Student: The target is anti-sigma F factor from Carboxydothermus: MKHNYFNLTIPALKENIGLVRIVVAAFAAQKDLTLPDLDDIKVAVSEAVTNSIVHGYGNNPGEIKVNGYFTEEGMYIEVIDFGKGIEREKIREKMVLDPEDEHPGLGFLFMQSLMDRVEIVPMERGTKVILFKRILKDNRTV

The starting design is an antibody Fv, numbered sequentially along each chain: VH: EVQLVESGGGLVQPGGSLRLSCAASGFTFSDYVMSWVRQAPGKGPEWVANINQEGDFIHYVDSVKGRFTISRDNAKNSLYLQMNSLRAEDTAVYYCARSPRPYAPFDYWGQGTLVTVSS VL: DIQMTQSPSSLSASVGDRVTVTCRASEFVSILLNWYQQKPGKAPKVLIYAASYLVSGVPSRFSGSGSGTDFTLTISSLQPEDFATYYCQQSRGGTSTFGQGTKLEIK

Modelled complex:
């Protein structure tokens, strides 16, 4: 049988971070995820969308696509922008926190701590962030 | 440069209310997650609450849920904590603290405002 | 609710000594663990974030290590200005928890 999915396209506006959080939380709630898992998902998705708005588009106009789908092992959320790409070397090389410096490396680090898998896919134009959260199957028999 | 200035502390009886304010300057306030962190005399810090940049994603420590309300006004560069039904164990210095992300360290703290809850 | 346990609760050492402070989380926190220094009458100041990354402007004698539940702050050659109380803080999830602190006194 087909697994459920959704596709959302929104302008890259800060007020839409909350909208994405609501949609993703409602989608995830269809499965037996704990409240802490739901909170982790909300935070990780918020960080991915924030990165697209602030670093992908530099607060300039653009669109963000958010796709969600289930698999046998869990849930995927993809956050796609068409702005400036992100350099993998920047993430790895800028590991020192400067209180005056906000950059994608910090967001990626915390997404990796919240999700079971995070992948950043550079595209010809823009970036795709893939977030995965494992969903443990219920025991049907005891 | 970066400044966080708390105000509104004082002496209050158990069951009373106080509203703390934090005035921010020297940075783009709306880019930061804001928190209240308190420290009782002779004790370590205790995180109390946070609020995201947009004001729509909020968390509290269990001991204050239903009694305290965090809010922000990005136009005024101000963070607030409304404290109701105060208890003796709420006695502490209350700090305003910022972080660039919800789970990042508190990279700048104010000087704090003292709240004393006693009869 | 994630509890953070620091040890030792207090420590005396001489200038030039290597000092180690530990922090244990009651649950897995990955690398979302920060270290702060607090001097009397001052707010805490962050030294280390994400377990091991040094904040800009913090002396290189400070270092951090660990992941999961067990974390260590090290001062490689203690200086007189390092006399302070040190706190770890987990930042996983929507809430946060500090350890109870380690007071470092210089002989």
């Amino acid at each position: 049988m087909k697994h459920n999915y959704f596709n959302l396209t929104i302008p890259a506006l800060k007020e839409n971070i909350g909208l994405v959080r609501i949609v993703v939380a409602a989608f995830a709630a269809q499965k037996d995820l704990t409240l802490p898992d739901l909170d982790d998902i909300k935070v990780a998705v918020s960080e991915a969308v924030t990165n697209s708005i602030v670093h992908g588009y530099g607060n300039n106009p653009g669109e963000i696509k958010v796709n969600g789908y289930f698999t046998e092992e869990g849930m995927y959320i993809e956050v796609i922008d068409f702005g400036k790409g992100i350099e993998r070397e920047k993430i790895r090389e800028k590991m020192v926190l400067d209180p005056e410096d906000e950059h994608p490396g910090l967001g990626f680090l915390f997404m990796q701590s919240l999700m079971d898998r995070v992948e950043i896919v550079p595209m010809e134009r823009g970036t795709k962030v893939i977030l995965f959260k494992r969903i443990l199957k219920d025991n049907r028999t005891v | 440069e970066v400044q966080l200035v708390e105000s509104g502390g004082g002496l209050v009886q158990p069951g009373g209310s106080l509203r703390l304010s934090c005035a921010a300057s020297g940075f783009t306030f709306s880019d930061y997650v804001m928190s209240w962190v308190r420290q009782a005399p002779g004790k370590g810090p205790e995180w109390v609450a946070n609020i995201n940049q947009e004001g729509d994603f909020i968390h509290y420590v269990d001991s204050v849920k239903g009694r305290f309300t965090i809010s922000r006004d990005n136009a005024k560069n101000s963070l607030y904590l409304q404290m109701n039904s105060l208890r003796a164990e709420d006695t502490a210095v209350y700090y305003c603290a910022r972080s660039p992300r919800p789970y990042a360290p508190f990279d700048y703290w104010g000087q704090g405002t003292l709240v004393t809850v006693s009869s | 609710d994630i509890q953070m346990t620091q040890s030792p609760s207090s420590l005396s050492a001489s200038v030039g000594d290597r000092v180690t402070v530990t922090c244990r989380a009651s649950e897995f926190v990955s690398i979302l663990l920060n270290w702060y220094q607090q001097k009397p009458g001052k707010a805490p100041k962050v030294l280390i974030y994400a377990a091991s990354y040094l904040v800009s402007g913090v002396p290189s004698r400070f270092s951090g290590s660990g992941s999961g539940t067990d974390f260590t702050l090290t001062i490689s050659s203690l200086q007189p200005e390092d006399f302070a109380t040190y706190y770890c803080q987990q930042s996983r999830g929507g809430t946060s928890t500090f350890g109870q602190g380690t007071k470092l006194e210089i002989k």

How does it sit?

Tutor: The structures and outcomes here come from a predictive model, so real binding may differ. The Fv covers a largely helical surface and a neighbouring loop. Heavy-chain Tyr103 and light-chain Leu32 rest against target Phe110 and Leu114, while light-chain Tyr49 lies along the loop at target Met95 to Leu97. Heavy-chain Asp31, Asp56 and Arg101 form salt bridges with target Lys14, Arg21 and Glu47, respectively.

Student: The first trial makes heavy-chain Pro100→Lys in CDR-H3 and light-chain Gly94→Asn in CDR-L3. Neither original residue has a steady contact. What happens?

Tutor: The score is essentially unchanged, so neither is kept. The lysine meets target Glu102 and the asparagine grazes target Asp39, Asp40 and Val43. The pose shifts and light-chain Arg92 loses its salt bridge to target Asp40, so gains and losses may cancel.

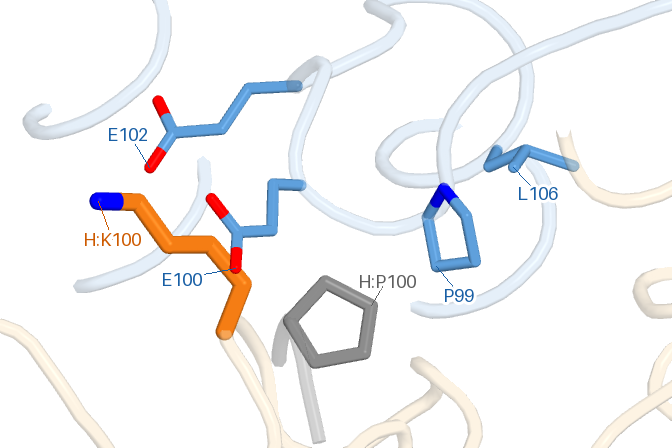
Heavy-chain Pro100→Lys near target Pro99, Glu100, Glu102 and Leu106, with the old side chain gray, the new one orange and target residues blue. In every panel, a dashed line is a polar contact in that particular model; the text counts only contacts that most of the models share.

Student: What about heavy-chain Glu54→Lys in CDR-H2 with light-chain Tyr53→His in CDR-L2? The glutamate brushes target Lys14 and Ile17, and the tyrosine rests on target Met95.

Tutor: That scores far below the start. The model cannot place the binder reliably, so there are no contacts to interpret. Bringing a lysine near target Lys14 could cause repulsion, but either substitution might be responsible.

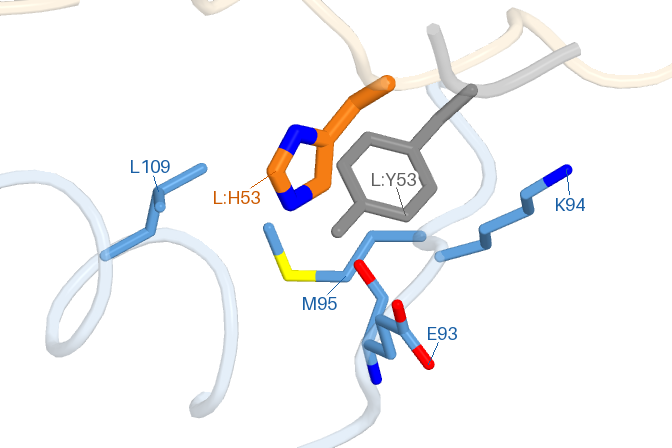
Light-chain Tyr53→His with target Glu93, Lys94, Met95 and Leu109.

Student: And light-chain Arg92→Tyr alone? This CDR-L3 arginine pairs with target Asp40.

Tutor: Computed binding goes down sharply. The neutral tyrosine only skims Asp40. Losing the charge pair probably matters, although the first trial lost it without a net penalty in a shifted pose.

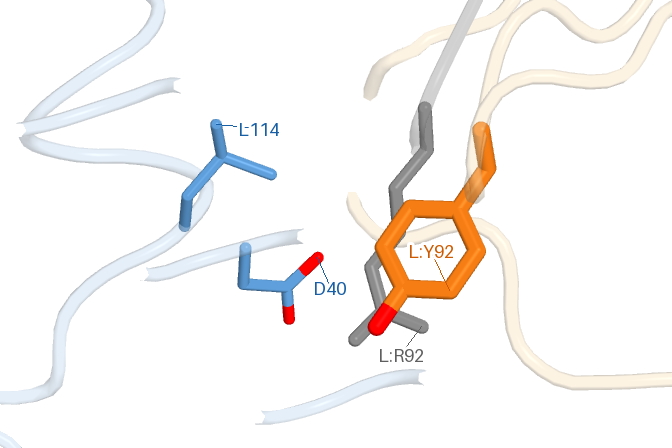
Light-chain Arg92→Tyr beside target Asp40 and Leu114.

Student: Another trial combines heavy-chain Asp56→Ile, Tyr103→Phe and Asp107→Gly with light-chain Tyr49→Trp. Asp56, in CDR-H2, pairs with target Arg21. In CDR-H3, Tyr103 contacts target Val43, Phe110 and Leu114, and Asp107 grazes target Pro99. Tyr49, in the framework, hydrogen-bonds to the backbone of target Met95 and Leu97.

Tutor: It scores level with the start, which remains the working design. The isoleucine trades the salt bridge for contact with target Ile22, the phenylalanine loses Leu114, and the glycine makes no stable contact. The tryptophan keeps the Leu97 bond and spreads across target Asp98, Pro99, Leu106 and Phe110, perhaps offsetting those losses.

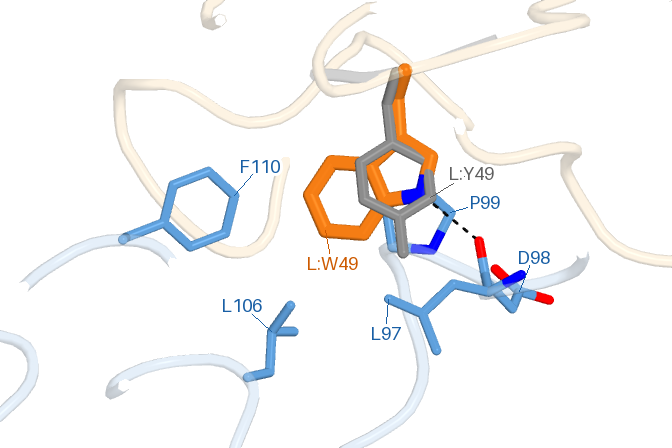
Light-chain Tyr49→Trp among target Leu97, Asp98, Pro99, Leu106 and Phe110, with the old binder overlaid on the new pose.

Student: What of heavy-chain Phe57→Trp and Tyr103→Arg? Phe57, in CDR-H2, lies against target Asp39, Lys42 and Val43, and Tyr103 occupies that hydrophobic patch.

Tutor: This is expected to be a stronger binder, and it becomes the working design. The tryptophan keeps the old contacts and reaches target Arg21. The arginine gives up target Phe110 but retains Val43 and Leu114 and forms a salt bridge with target Asp40. The broader ring or the added charge could each help.

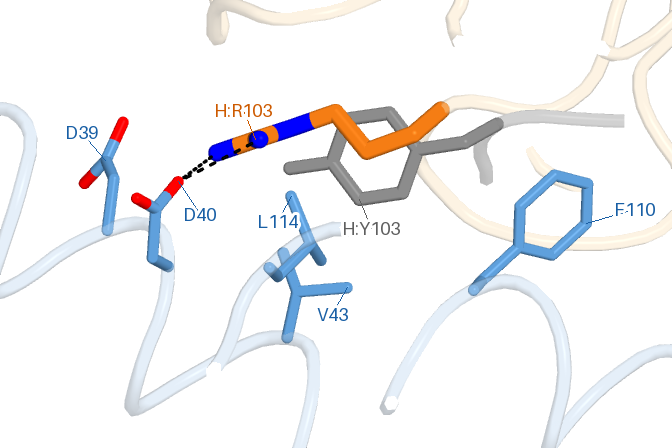
Heavy-chain Tyr103→Arg with target Asp39, Asp40, Val43, Phe110 and Leu114.

Student: From there, take heavy-chain Trp57→Thr with light-chain Arg92→Tyr. The tryptophan covers target Arg21, Asp39, Lys42 and Val43, while the arginine pairs with target Asp40 and touches Leu114.

Tutor: The pair is inferior by the score. The threonine hardly reaches Asp39 and Lys42, and the tyrosine only brushes target Ser113 and Leu114. Reduced packing and the missing salt bridge are both plausible causes.

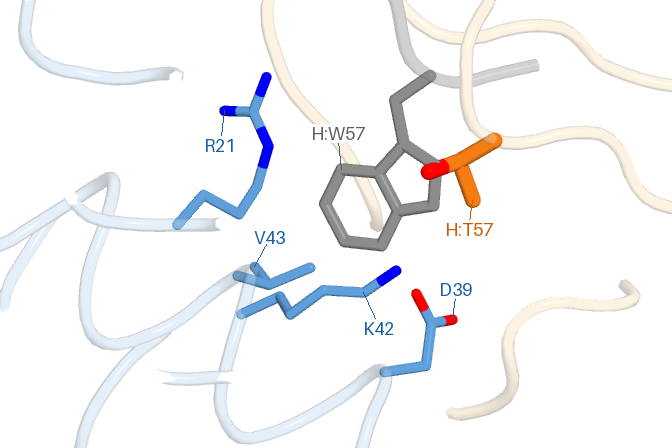
Heavy-chain Trp57→Thr facing target Arg21, Asp39, Lys42 and Val43.

Student: How does heavy-chain Asp107→Ser fare? In the working design, that aspartate sits against target Leu97.

Tutor: Computed binding holds steady, and the aspartate stays. The serine hydrogen-bonds to target Glu100, which also pairs with heavy-chain Arg98. However, heavy-chain contacts with target Leu97, Leu106 and Leu114 are lost, so it looks like an even exchange.

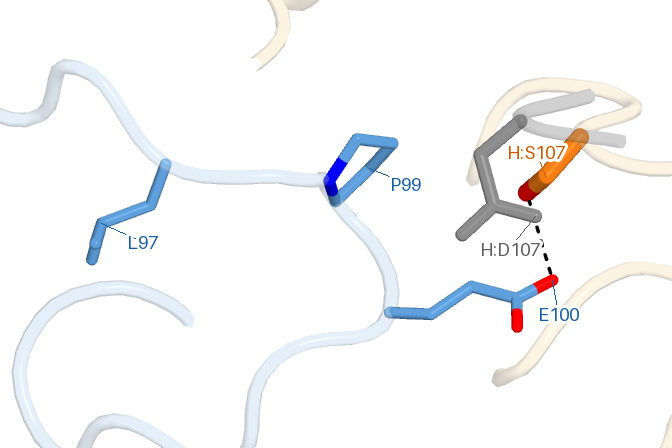
Heavy-chain Asp107→Ser near target Leu97, Pro99 and Glu100.

Student: And heavy-chain Tyr32→Arg in CDR-H1? The tyrosine leans on target Pro99 and hydrogen-bonds to its backbone.

Tutor: It scores about the same as the working design and is not kept. The arginine forms a salt bridge with target Glu102, apparently worth roughly what it replaces.

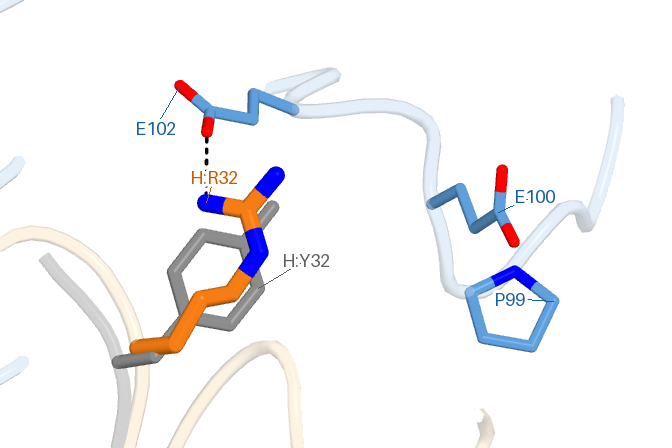
Heavy-chain Tyr32→Arg with target Pro99, Glu100 and Glu102.

Student: Consider heavy-chain Pro100→His and Arg101→Leu with light-chain Leu32→Glu and Tyr49→Phe. Pro100 touches target Leu97, and Arg101, also in CDR-H3, pairs with target Glu47. Leu32, in CDR-L1, contacts target Phe110, Ser113 and Leu114, and Tyr49 bonds to the target loop's backbone.

Tutor: The result is expected to be a much weaker binder. The histidine gains a backbone hydrogen bond with target Glu102, but the leucine cannot form the salt bridge. The glutamate loses Phe110, and the phenylalanine still packs but lacks the hydroxyl for hydrogen bonding. Any of these losses could contribute.

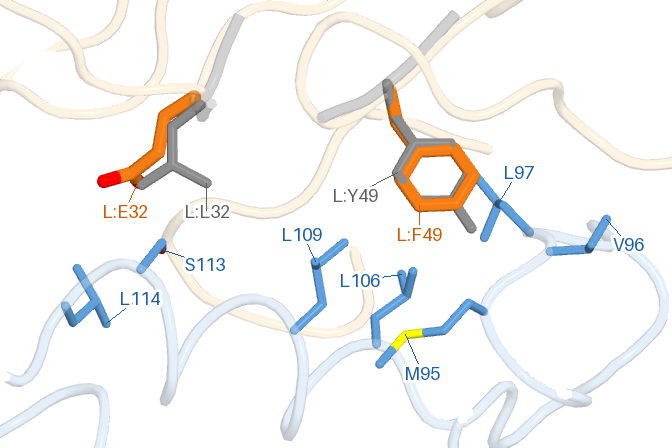
Light-chain Tyr49→Phe and Leu32→Glu with target Met95, Val96, Leu97, Leu106, Leu109, Ser113 and Leu114.

Student: What about heavy-chain Trp57→Arg alone, replacing the ring against target Arg21, Asp39, Lys42 and Val43?

Tutor: Computed binding goes down. The arginine pairs with Asp39, but brings its positive charge close to Arg21 and loses Lys42 and Val43. A broad, neutral ring seems better suited to this mixture of charges.

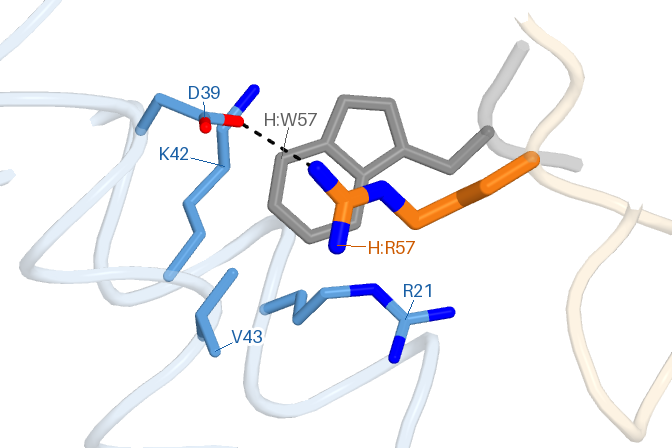
Heavy-chain Trp57→Arg among target Arg21, Asp39, Lys42 and Val43.

Student: And light-chain Ser30→Asn in CDR-L1? The serine only just touches target Ser113.

Tutor: That scores above the working design and replaces it. The longer side chain likely provides the reach for a new hydrogen bond to the Ser113 backbone. Light-chain Tyr49 and Ser56 also gain bonds to the backbone of target Leu97, and other contacts change, so the benefit may not be purely local.

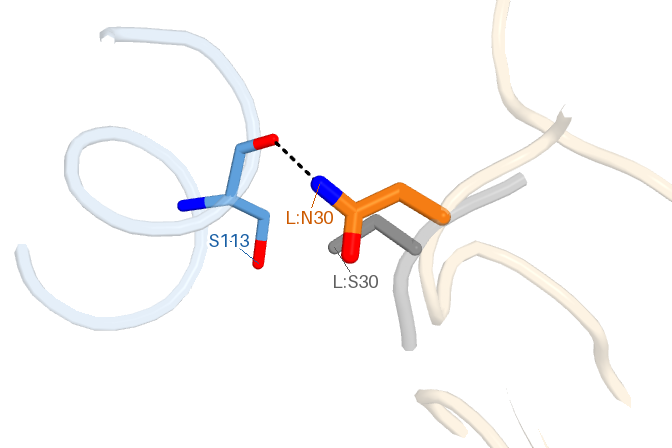
Light-chain Ser30→Asn beside target Ser113.

Student: Now take heavy-chain Arg98→Tyr in CDR-H3 with light-chain Asn30→Ala, Leu32→Glu and Tyr49→Met. Arg98 bonds to the target backbone at Pro99, Asn30 at Ser113, and Tyr49 at Met95 and Leu97. Leu32 rests on target Phe110, Ser113 and Leu114.

Tutor: By the score, this is greatly inferior. The pose shifts and these positions lose their hydrogen bonds, with the methionine settling against target His103 and Leu106. The glutamate still touches Phe110 but approaches target Asp40. Lost bonds and charge repulsion probably add up.

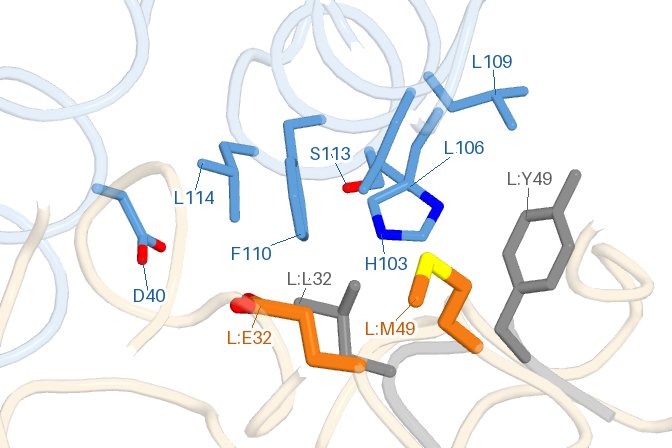
Light-chain Tyr49→Met and Leu32→Glu with target Asp40, His103, Leu106, Leu109, Phe110, Ser113 and Leu114.

Student: What about heavy-chain Glu54→Trp and Pro105→Tyr with light-chain Leu32→Glu and Tyr49→Thr? Glu54 grazes target Lys14, Ile17 and Arg21, and Pro105, in CDR-H3, touches target Leu97. Leu32 and Tyr49 hold the hydrophobic patch and loop as before.

Tutor: Computed binding goes down steeply. The tryptophan packs against Ile17 and Arg21, but neither the new tyrosine nor the threonine keeps a steady contact, and the glutamate again nears target Asp40. Every design with light-chain Glu32 scores poorly, though each also replaces light-chain Tyr49, so the blame cannot be separated.

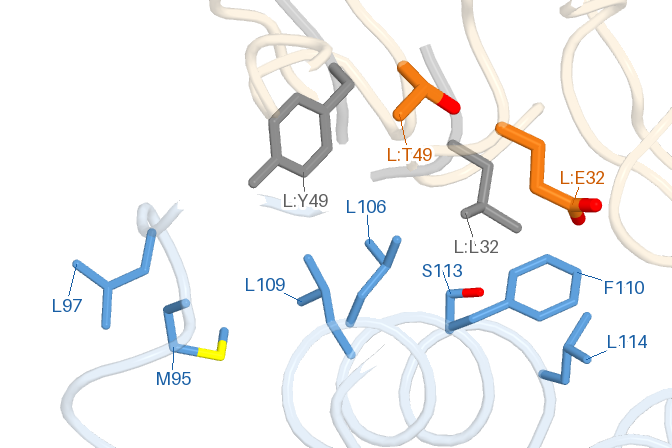
Light-chain Tyr49→Thr and Leu32→Glu with target Met95, Leu97, Leu106, Leu109, Phe110, Ser113 and Leu114.

Student: And heavy-chain Pro102→Asp and Arg103→Tyr with light-chain Ala50→Met and Ser56→Ala? Both CDR-H3 residues touch target Val43. In CDR-L2, Ala50 skims target Leu109, while Ser56 hydrogen-bonds to target Asp98 and, backbone to backbone, to Leu97.

Tutor: This combination is superior by the score and is carried forward. The aspartate keeps Val43. The restored tyrosine hydrogen-bonds to target Asp40 and covers Val43, Phe110 and Leu114. The methionine reaches target Leu109 and Phe110, and the alanine retains the backbone bond. Fuller hydrophobic packing is a likely reason, though no single substitution can take the credit.

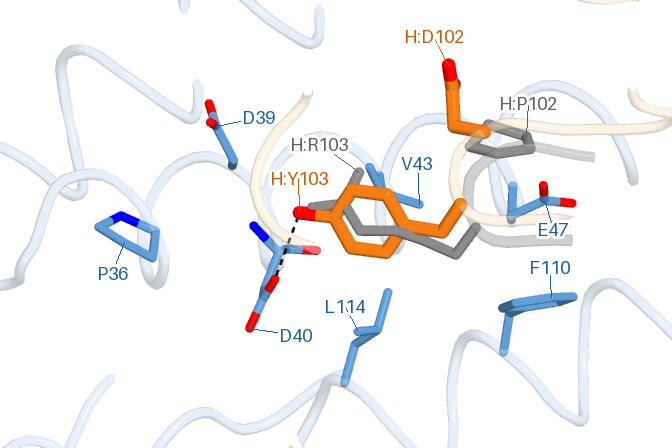
Heavy-chain Arg103→Tyr and Pro102→Asp with target Pro36, Asp39, Asp40, Val43, Glu47, Phe110 and Leu114.

Student: Which design is best overall?

Tutor: That one, which scores far above the start and has a confidently predicted interface. It carries heavy-chain Phe57→Trp and Pro102→Asp, plus light-chain Ser30→Asn, Ala50→Met and Ser56→Ala.

Its sequence is: VH: EVQLVESGGGLVQPGGSLRLSCAASGFTFSDYVMSWVRQAPGKGPEWVANINQEGDWIHYVDSVKGRFTISRDNAKNSLYLQMNSLRAEDTAVYYCARSPRDYAPFDYWGQGTLVTVSS VL: DIQMTQSPSSLSASVGDRVTVTCRASEFVNILLNWYQQKPGKAPKVLIYMASYLVAGVPSRFSGSGSGTDFTLTISSLQPEDFATYYCQQSRGGTSTFGQGTKLEIK

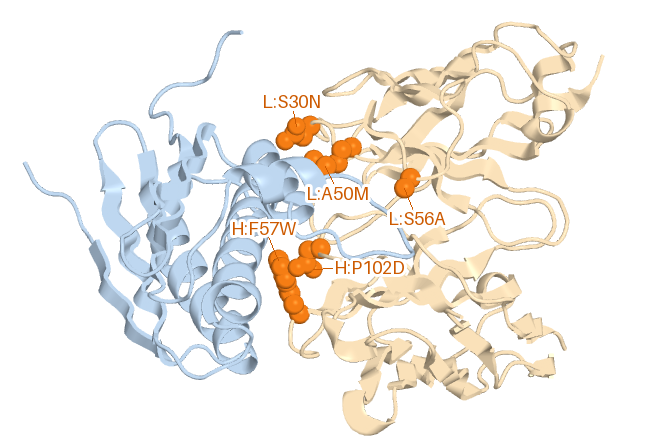
The whole final complex, with the target pale blue, the binder pale orange and side chains that differ from the start as orange spheres.

Student: So what does this target want from a binder?

Tutor: The predictions favor hydrophobic cover for target Val43, Leu109, Phe110 and Leu114, shared among heavy-chain Tyr103 and light-chain Leu32 and Met50. They favor a broad aromatic at heavy-chain position 57, and hydrogen bonds to the target backbone from light-chain Asn30 and from an aromatic such as light-chain Tyr49.

Around that core, the best design matches charges: light-chain Arg92 with target Asp37 and Asp40, heavy-chain Arg101 with target Glu47, and heavy-chain Asp31 and Asp56 with target Lys14 and Arg21.

The predictions argue against arginine at heavy-chain 57 and tyrosine at light-chain 92. Less certainly, because those substitutions come in groups, they also discourage an acid at light-chain 32 and a side chain at light-chain 49 that cannot hydrogen-bond to the target loop.